Q: What is the target, and where does the binder sit?

A: It is the cytochrome c subunit of a bacterial photosynthetic reaction center. The site spans helices and loops, mixing hydrophobic and charged side chains.

Q: The target sequence is: MTTRFLVASLLVLFATGAISETPKENPKVTELLASIKGKENLPAGEVFKNVKLLKDVPAARLLRIMDMGYSRALGVDCDHCHVEDRWEADEKRPKLAAREMMNMTGQINDMLVKMQNIDNTEPAVNCTTCHRGYVKPALQMK

The starting design, a 79-residue minibinder, is: MRSANDLPVVERLLRRYFEAAGDEPGAETAERYLRLARENRSVEAIEALYEAALRLLPDEEDLAAVRTERYDRKYGFFP

Computed backbone of the complex, before any changes:
Amino acid sequence: MTTRFLVASLLVLFATGAISETPKENPKVTELLASIKGKENLPAGEVFKNVKLLKDVPAARLLRIMDMGYSRALGVDCDHCHVEDRWEADEKRPKLAAREMMNMTGQINDMLVKMQNIDNTEPAVNCTTCHRGYVKPALQMK
Amino acid sequence: MRSANDLPVVERLLRRYFEAAGDEPGAETAERYLRLARENRSVEAIEALYEAALRLLPDEEDLAAVRTERYDRKYGFFP
Repeated sequence: MTTRFLVASLLVLFATGAISETPKENPKVTELLASIKGKENLPAGEVFKNVKLLKDVPAARLLRIMDMGYSRALGVDCDHCHVEDRWEADEKRPKLAAREMMNMTGQINDMLVKMQNIDNTEPAVNCTTCHRGYVKPALQMK
Repeated sequence: MRSANDLPVVERLLRRYFEAAGDEPGAETAERYLRLARENRSVEAIEALYEAALRLLPDEEDLAAVRTERYDRKYGFFP
């Protein structure tokens, strides 16, 4: 009786542990995507307030960029940069720093277009290039 | 991956647009401009191409795809 119960419990834990290694969509992003149904392809500046650098990106793309391009790249949740339910507010310094980092990223990618002597025909950087899952980028190899 | 040296969305959609309109001179002009933008590695020419597509293309889904590629080139965003 007790031995069969313990075996069943171990099998369940083993199976769920293996599945939990994959990244999951942030539930807040899922909720926000649902809230813009029918507006997914509109420019983000028409759908959301106070959007500056990403005004013309499709609204659904902006939400995916916030999740996959920022949150995961830095290893943070939405409240690192945002006041929940006041997404447009500029009162948190990490949000302002993200705009500065984006402007730098855009300039670097423009410089990469012009480079003549690299073999990579598709050179690019993004948040992950430097941050790799942490707010502070590493300055040394492991 | 999409980069400044690969403009498949904007190139494909502009070609389709001019071909559907029966505007062979427009299609040839767009094709030359795309080639020159790539060969000269000019950010200004690449950006001008996206701006022209956003003015010319009539379909909302095509406009969204062009805007997506434009931002992916600028900021390194990928699916």

How are replacements judged?

A: Each step is compared with the incumbent, the best design so far. All structures and binding outcomes here are computed predictions, not measurements.

Q: What does M1→Y + R67→W do to the binder?

A: Predicted affinity falls sharply. M1 has no lasting target contact, while R67, in helix 4, lies against target P43 and D56. Losing a positive charge near that aspartate may hurt, but the variant cannot be placed reliably and neither replacement is tested alone.

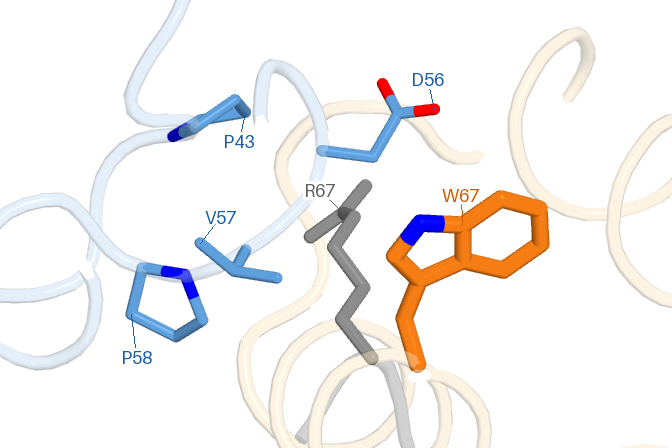
R67→W beside target P43, D56, V57 and P58, with the old side chain gray, the new one orange and target residues blue. Dashes in these pictures mark polar contacts in a single prediction; the text goes by what most predictions agree on, which may be fewer bonds.

Q: And D6→P, in the opening loop?

A: Predicted affinity rises, making this the incumbent. D6 sits close to target E122, another negative residue, whereas proline only grazes it. The gain plausibly comes from removing repulsion.

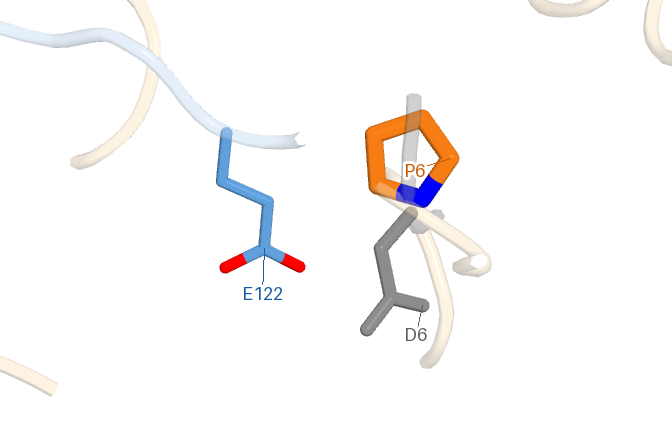
D6→P beside target E122.

Q: What about D72→V + Y75→M, in helix 4?

A: Predicted affinity falls steeply. D72 forms a salt bridge with target R61, and Y75 rests on target L54, M102 and G106. The variant has no trustworthy pose; losing the charge, the aromatic ring or both could be responsible.

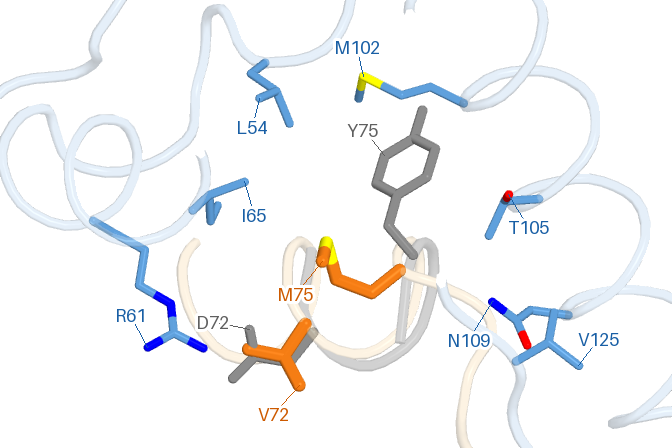
D72→V + Y75→M, overlaid on the earlier pose, near target L54, R61 and M102.

Q: How does R2→K + E60→D fare?

A: There is a large fall in predicted affinity. Loop residue R2 only brushes target T121, as E60 in helix 4 does target L42. Both charges are preserved, yet the variant finds no dependable placement, which these faint contacts do not explain.

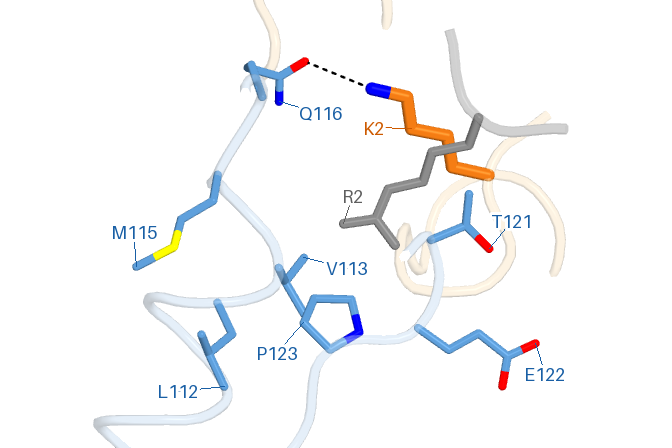
R2→K near target V113, Q116, T121 and E122.

Q: What follows from A64→K + T68→W, in helix 4?

A: Predicted affinity falls a long way. A64 sits against target N41 and T68 against target R61. Larger side chains may crowd this face of the helix, though the variant's pose is too uncertain to tell.

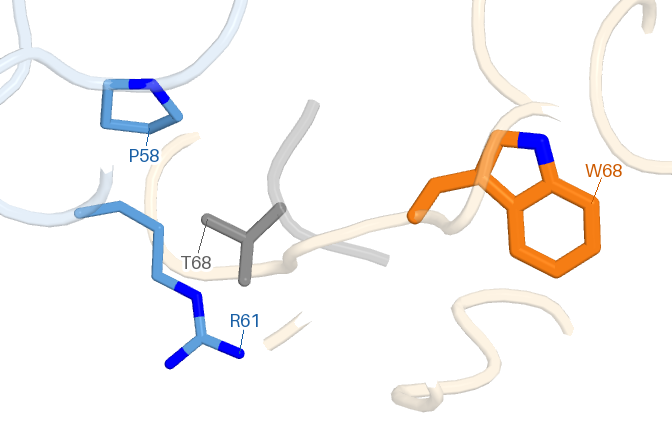
T68→W, overlaid on the earlier pose, with target P58 and R61.

Q: And R41→F, in the loop before helix 3?

A: Predicted affinity falls sharply. R41 lies along target V113, K114 and Q116, and with phenylalanine no convincing pose emerges. This partly polar surface may suit a flexible, polar side chain better than a rigid ring.

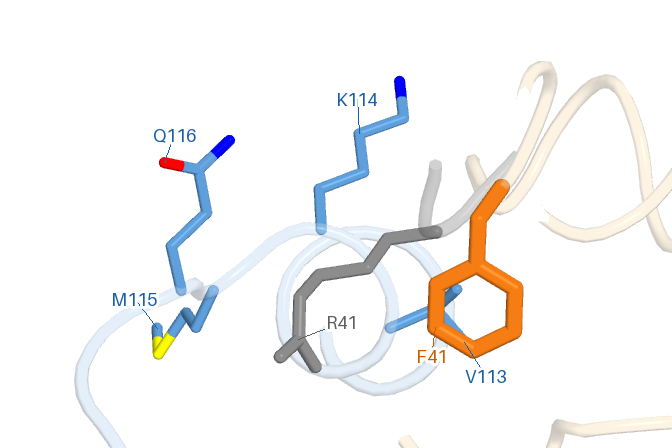
R41→F, overlaid on the earlier pose, with target V113, K114, M115 and Q116.

Q: What does V43→E do in helix 3?

A: It brings a steep fall in predicted affinity. Valine touches target D110, V113 and K114; glutamate keeps only D110, bringing like charges together. Binder R41 and I46 also lose contacts, suggesting that repulsion loosens the whole patch.

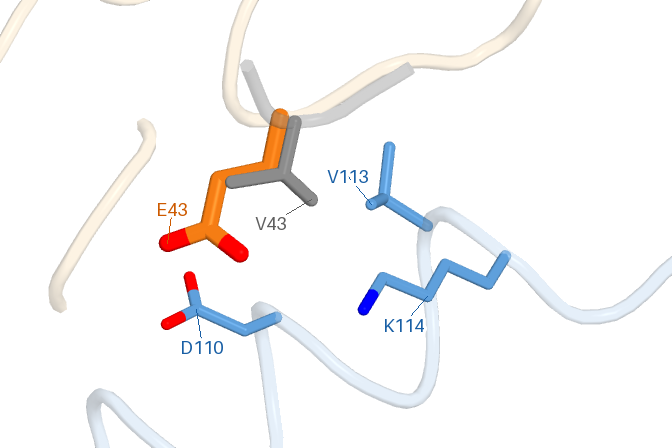
V43→E with target D110, V113 and K114.

Q: How about E60→I + P79→F?

A: Predicted affinity rises, and both replacements enter the incumbent. I60 settles against target N41 and L42. At the binder's end, P79 hardly reaches target R61, but F79 makes a backbone hydrogen bond to it and lies across target R61, R64, I65, M68 and G69. Binder Y71 gains a hydrogen bond to target L53's backbone, while binder Y75 leaves target L54. Added hydrophobic burial probably helps, although the step isolates neither replacement.

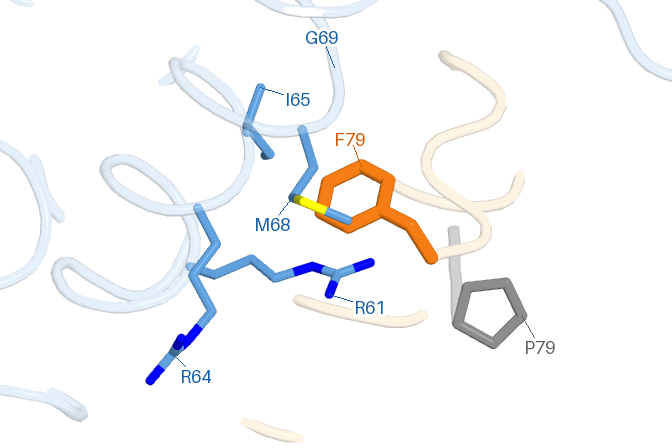
P79→F, with the old binder overlaid on the new pose, beside target R61, R64, I65, M68 and G69.

Q: What happens with K74→V, in helix 4?

A: Predicted affinity falls heavily. K74 touches target G106, forms a salt bridge with target D110 and hydrogen-bonds through its backbone to target N109. Valine holds no stable contact, and the binder shifts. It likely lacks the reach and charge to anchor here.

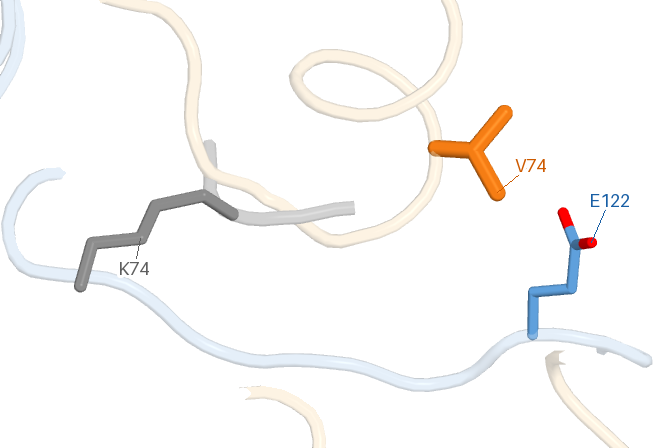
K74→V, with the old binder overlaid on the new pose and target E122 drawn.

Q: And F77→M, in the tail?

A: Predicted affinity falls. Methionine keeps the backbone hydrogen bond to target R61 and the packing against target I65 and Y70, but loses target L54 and M102. Binder Y71 also loses its hydrogen bonds. The ring seems to fill this hydrophobic pocket better.

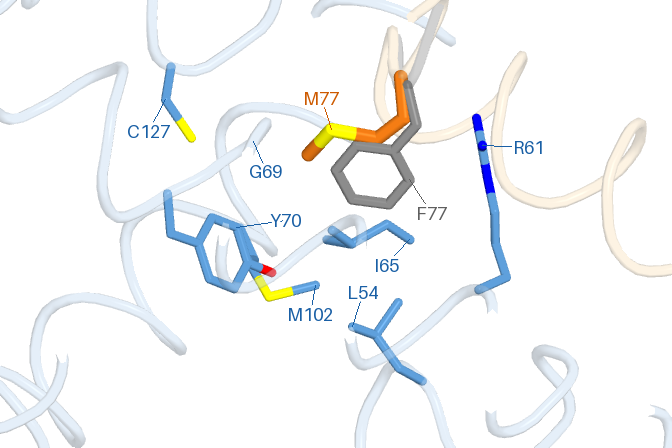
F77→M among target L54, R61, I65, Y70 and M102.

Q: What does V43→R give?

A: A fall in predicted affinity. Arginine gains a salt bridge with target D110 but gives up valine's contact with target V113, and binder Y71's hydrogen bonds disappear. Since both charges do worse here, compact nonpolar packing appears to matter more than charge pairing.

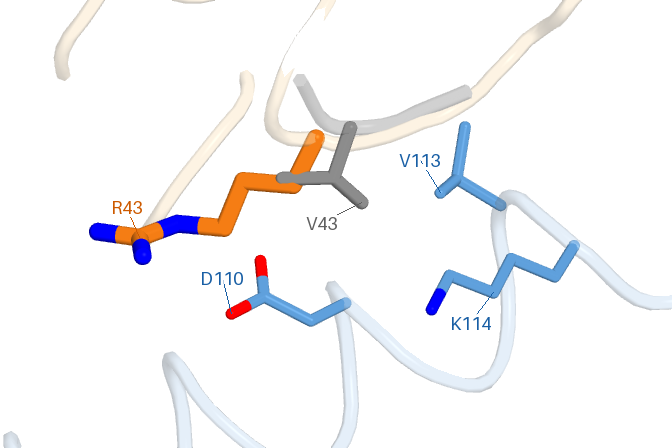
V43→R with target D110, V113 and K114.

Q: How does G76→P fare, just after helix 4?

A: Predicted affinity falls. Proline retains glycine's backbone hydrogen bond to target N126 and adds contacts with target N109 and A124. However, binder R67 leaves target D56 and P58, and binder Y71 loses its bond to target L53. A stiffer turn may unseat the helix.

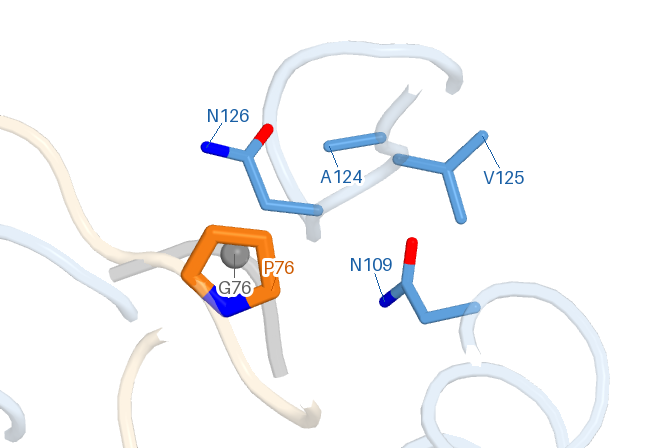
G76→P with target N109, A124, V125 and N126.

Q: And G76→Y?

A: Here predicted affinity falls sharply. Tyrosine makes the same local contacts as proline, while binder R41, I46 and R67 lose packing. Both results suggest that glycine's small size or backbone freedom lets the surrounding interface fit.

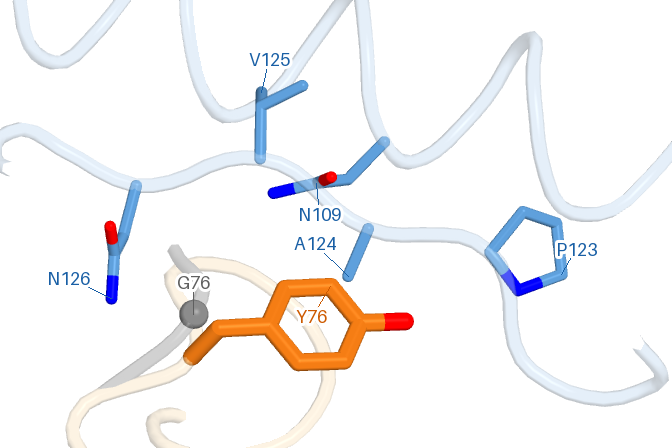
G76→Y with target N109, P123, A124, V125 and N126.

Q: What about R55→E, in helix 3?

A: Predicted affinity rises, and the incumbent takes on E55. Neither residue has a persistent target contact, so contacts do not explain the gain. An effect on overall charge or the binder's own fold is possible.

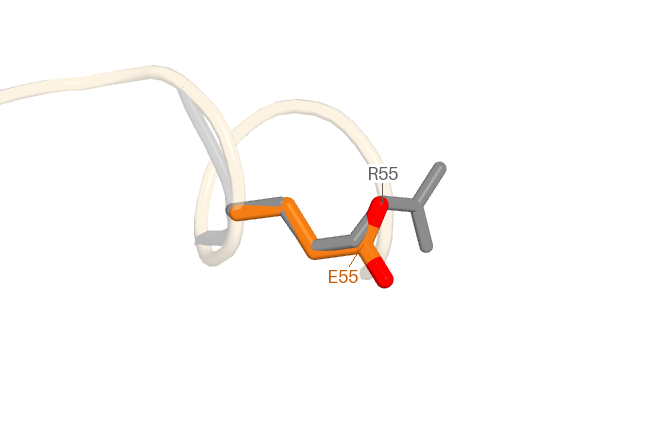
R55→E, with no target residue close enough to draw.

Q: What comes of A64→V + K74→R?

A: Predicted affinity falls far. V64 still meets target N41 and P58, and R74 reproduces lysine's interactions with target G106, N109 and D110. Some packing is gained elsewhere, but binder N5 loses its hydrogen bonds to the backbone of target V113 and T121. Extra bulk at either position may disturb the fit.

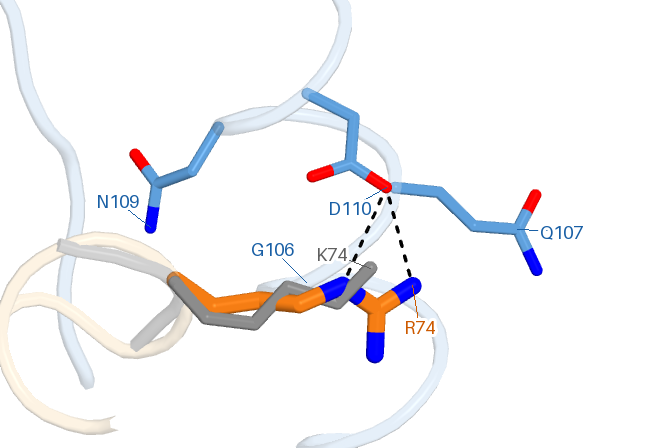
K74→R with target G106, Q107, N109 and D110.

Q: And R2→P + Y71→F?

A: Predicted affinity falls steeply. P2 loses arginine's light touch on target T121. In helix 4, F71 lacks the hydroxyl and loses tyrosine's hydrogen bonds to the backbone of target L53 and D56, sitting instead among target L54, V57, I65 and M102. Those bonds are a plausible cause, but the proline could contribute.

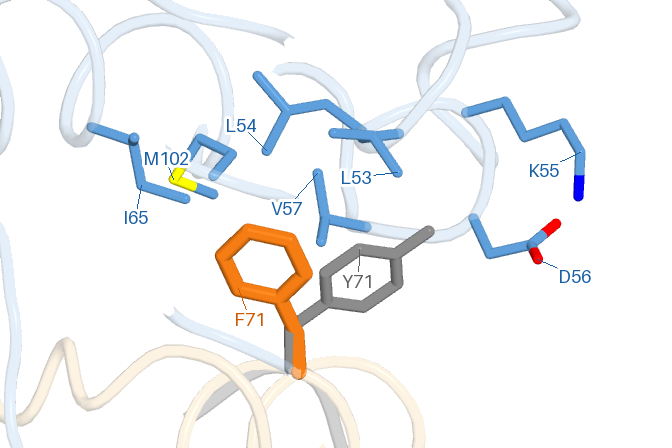
Y71→F among target L53, L54, D56, V57, I65 and M102.

Q: Which design is best overall?

A: The one carrying D6→P + R55→E + E60→I + P79→F. Its predicted affinity is far above the start's, and its interface is modelled with confidence.

Its sequence is: MRSANPLPVVERLLRRYFEAAGDEPGAETAERYLRLARENRSVEAIEALYEAALELLPDIEDLAAVRTERYDRKYGFFF

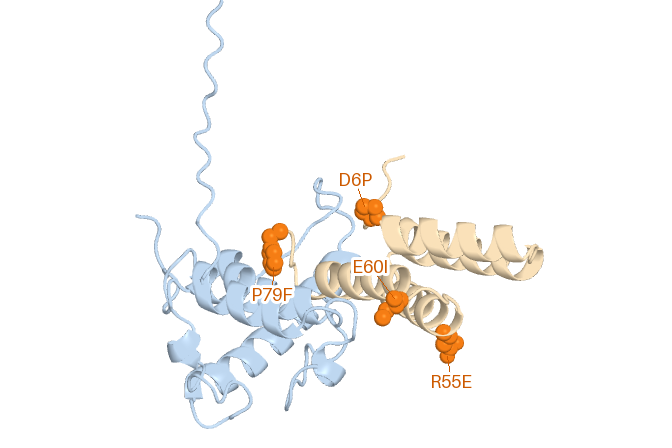
The whole final complex, with the target pale blue, the binder pale orange and side chains that differ from the start as orange spheres.

Q: What does this target want from a binder?

A: The predictions favor an interface carried by helix 4 and the tail. Aromatic binder residues F77 and F79 cover the hydrophobic surface around target I65, with binder Y75 on target M102 and binder Y71 hydrogen-bonding to the backbone of target L53 and D56. Complementary charges flank them: binder D72 pairs with target R61, and binder R73 and K74 with target D110.

Elsewhere on the binder, they favor arginine at 41 and a compact nonpolar residue at 43, both against target V113, along with glycine at 76 and an uncharged residue at 6. I60 is supported only together with F79, and E55 helps for no evident reason.

They disfavor acids facing target D110 or E122, either charge at binder position 43, a short nonpolar residue at 74 and loss of the ring at 77. Extra bulk at binder positions 64, 67 and 68 also looks risky, though that evidence comes only from paired replacements.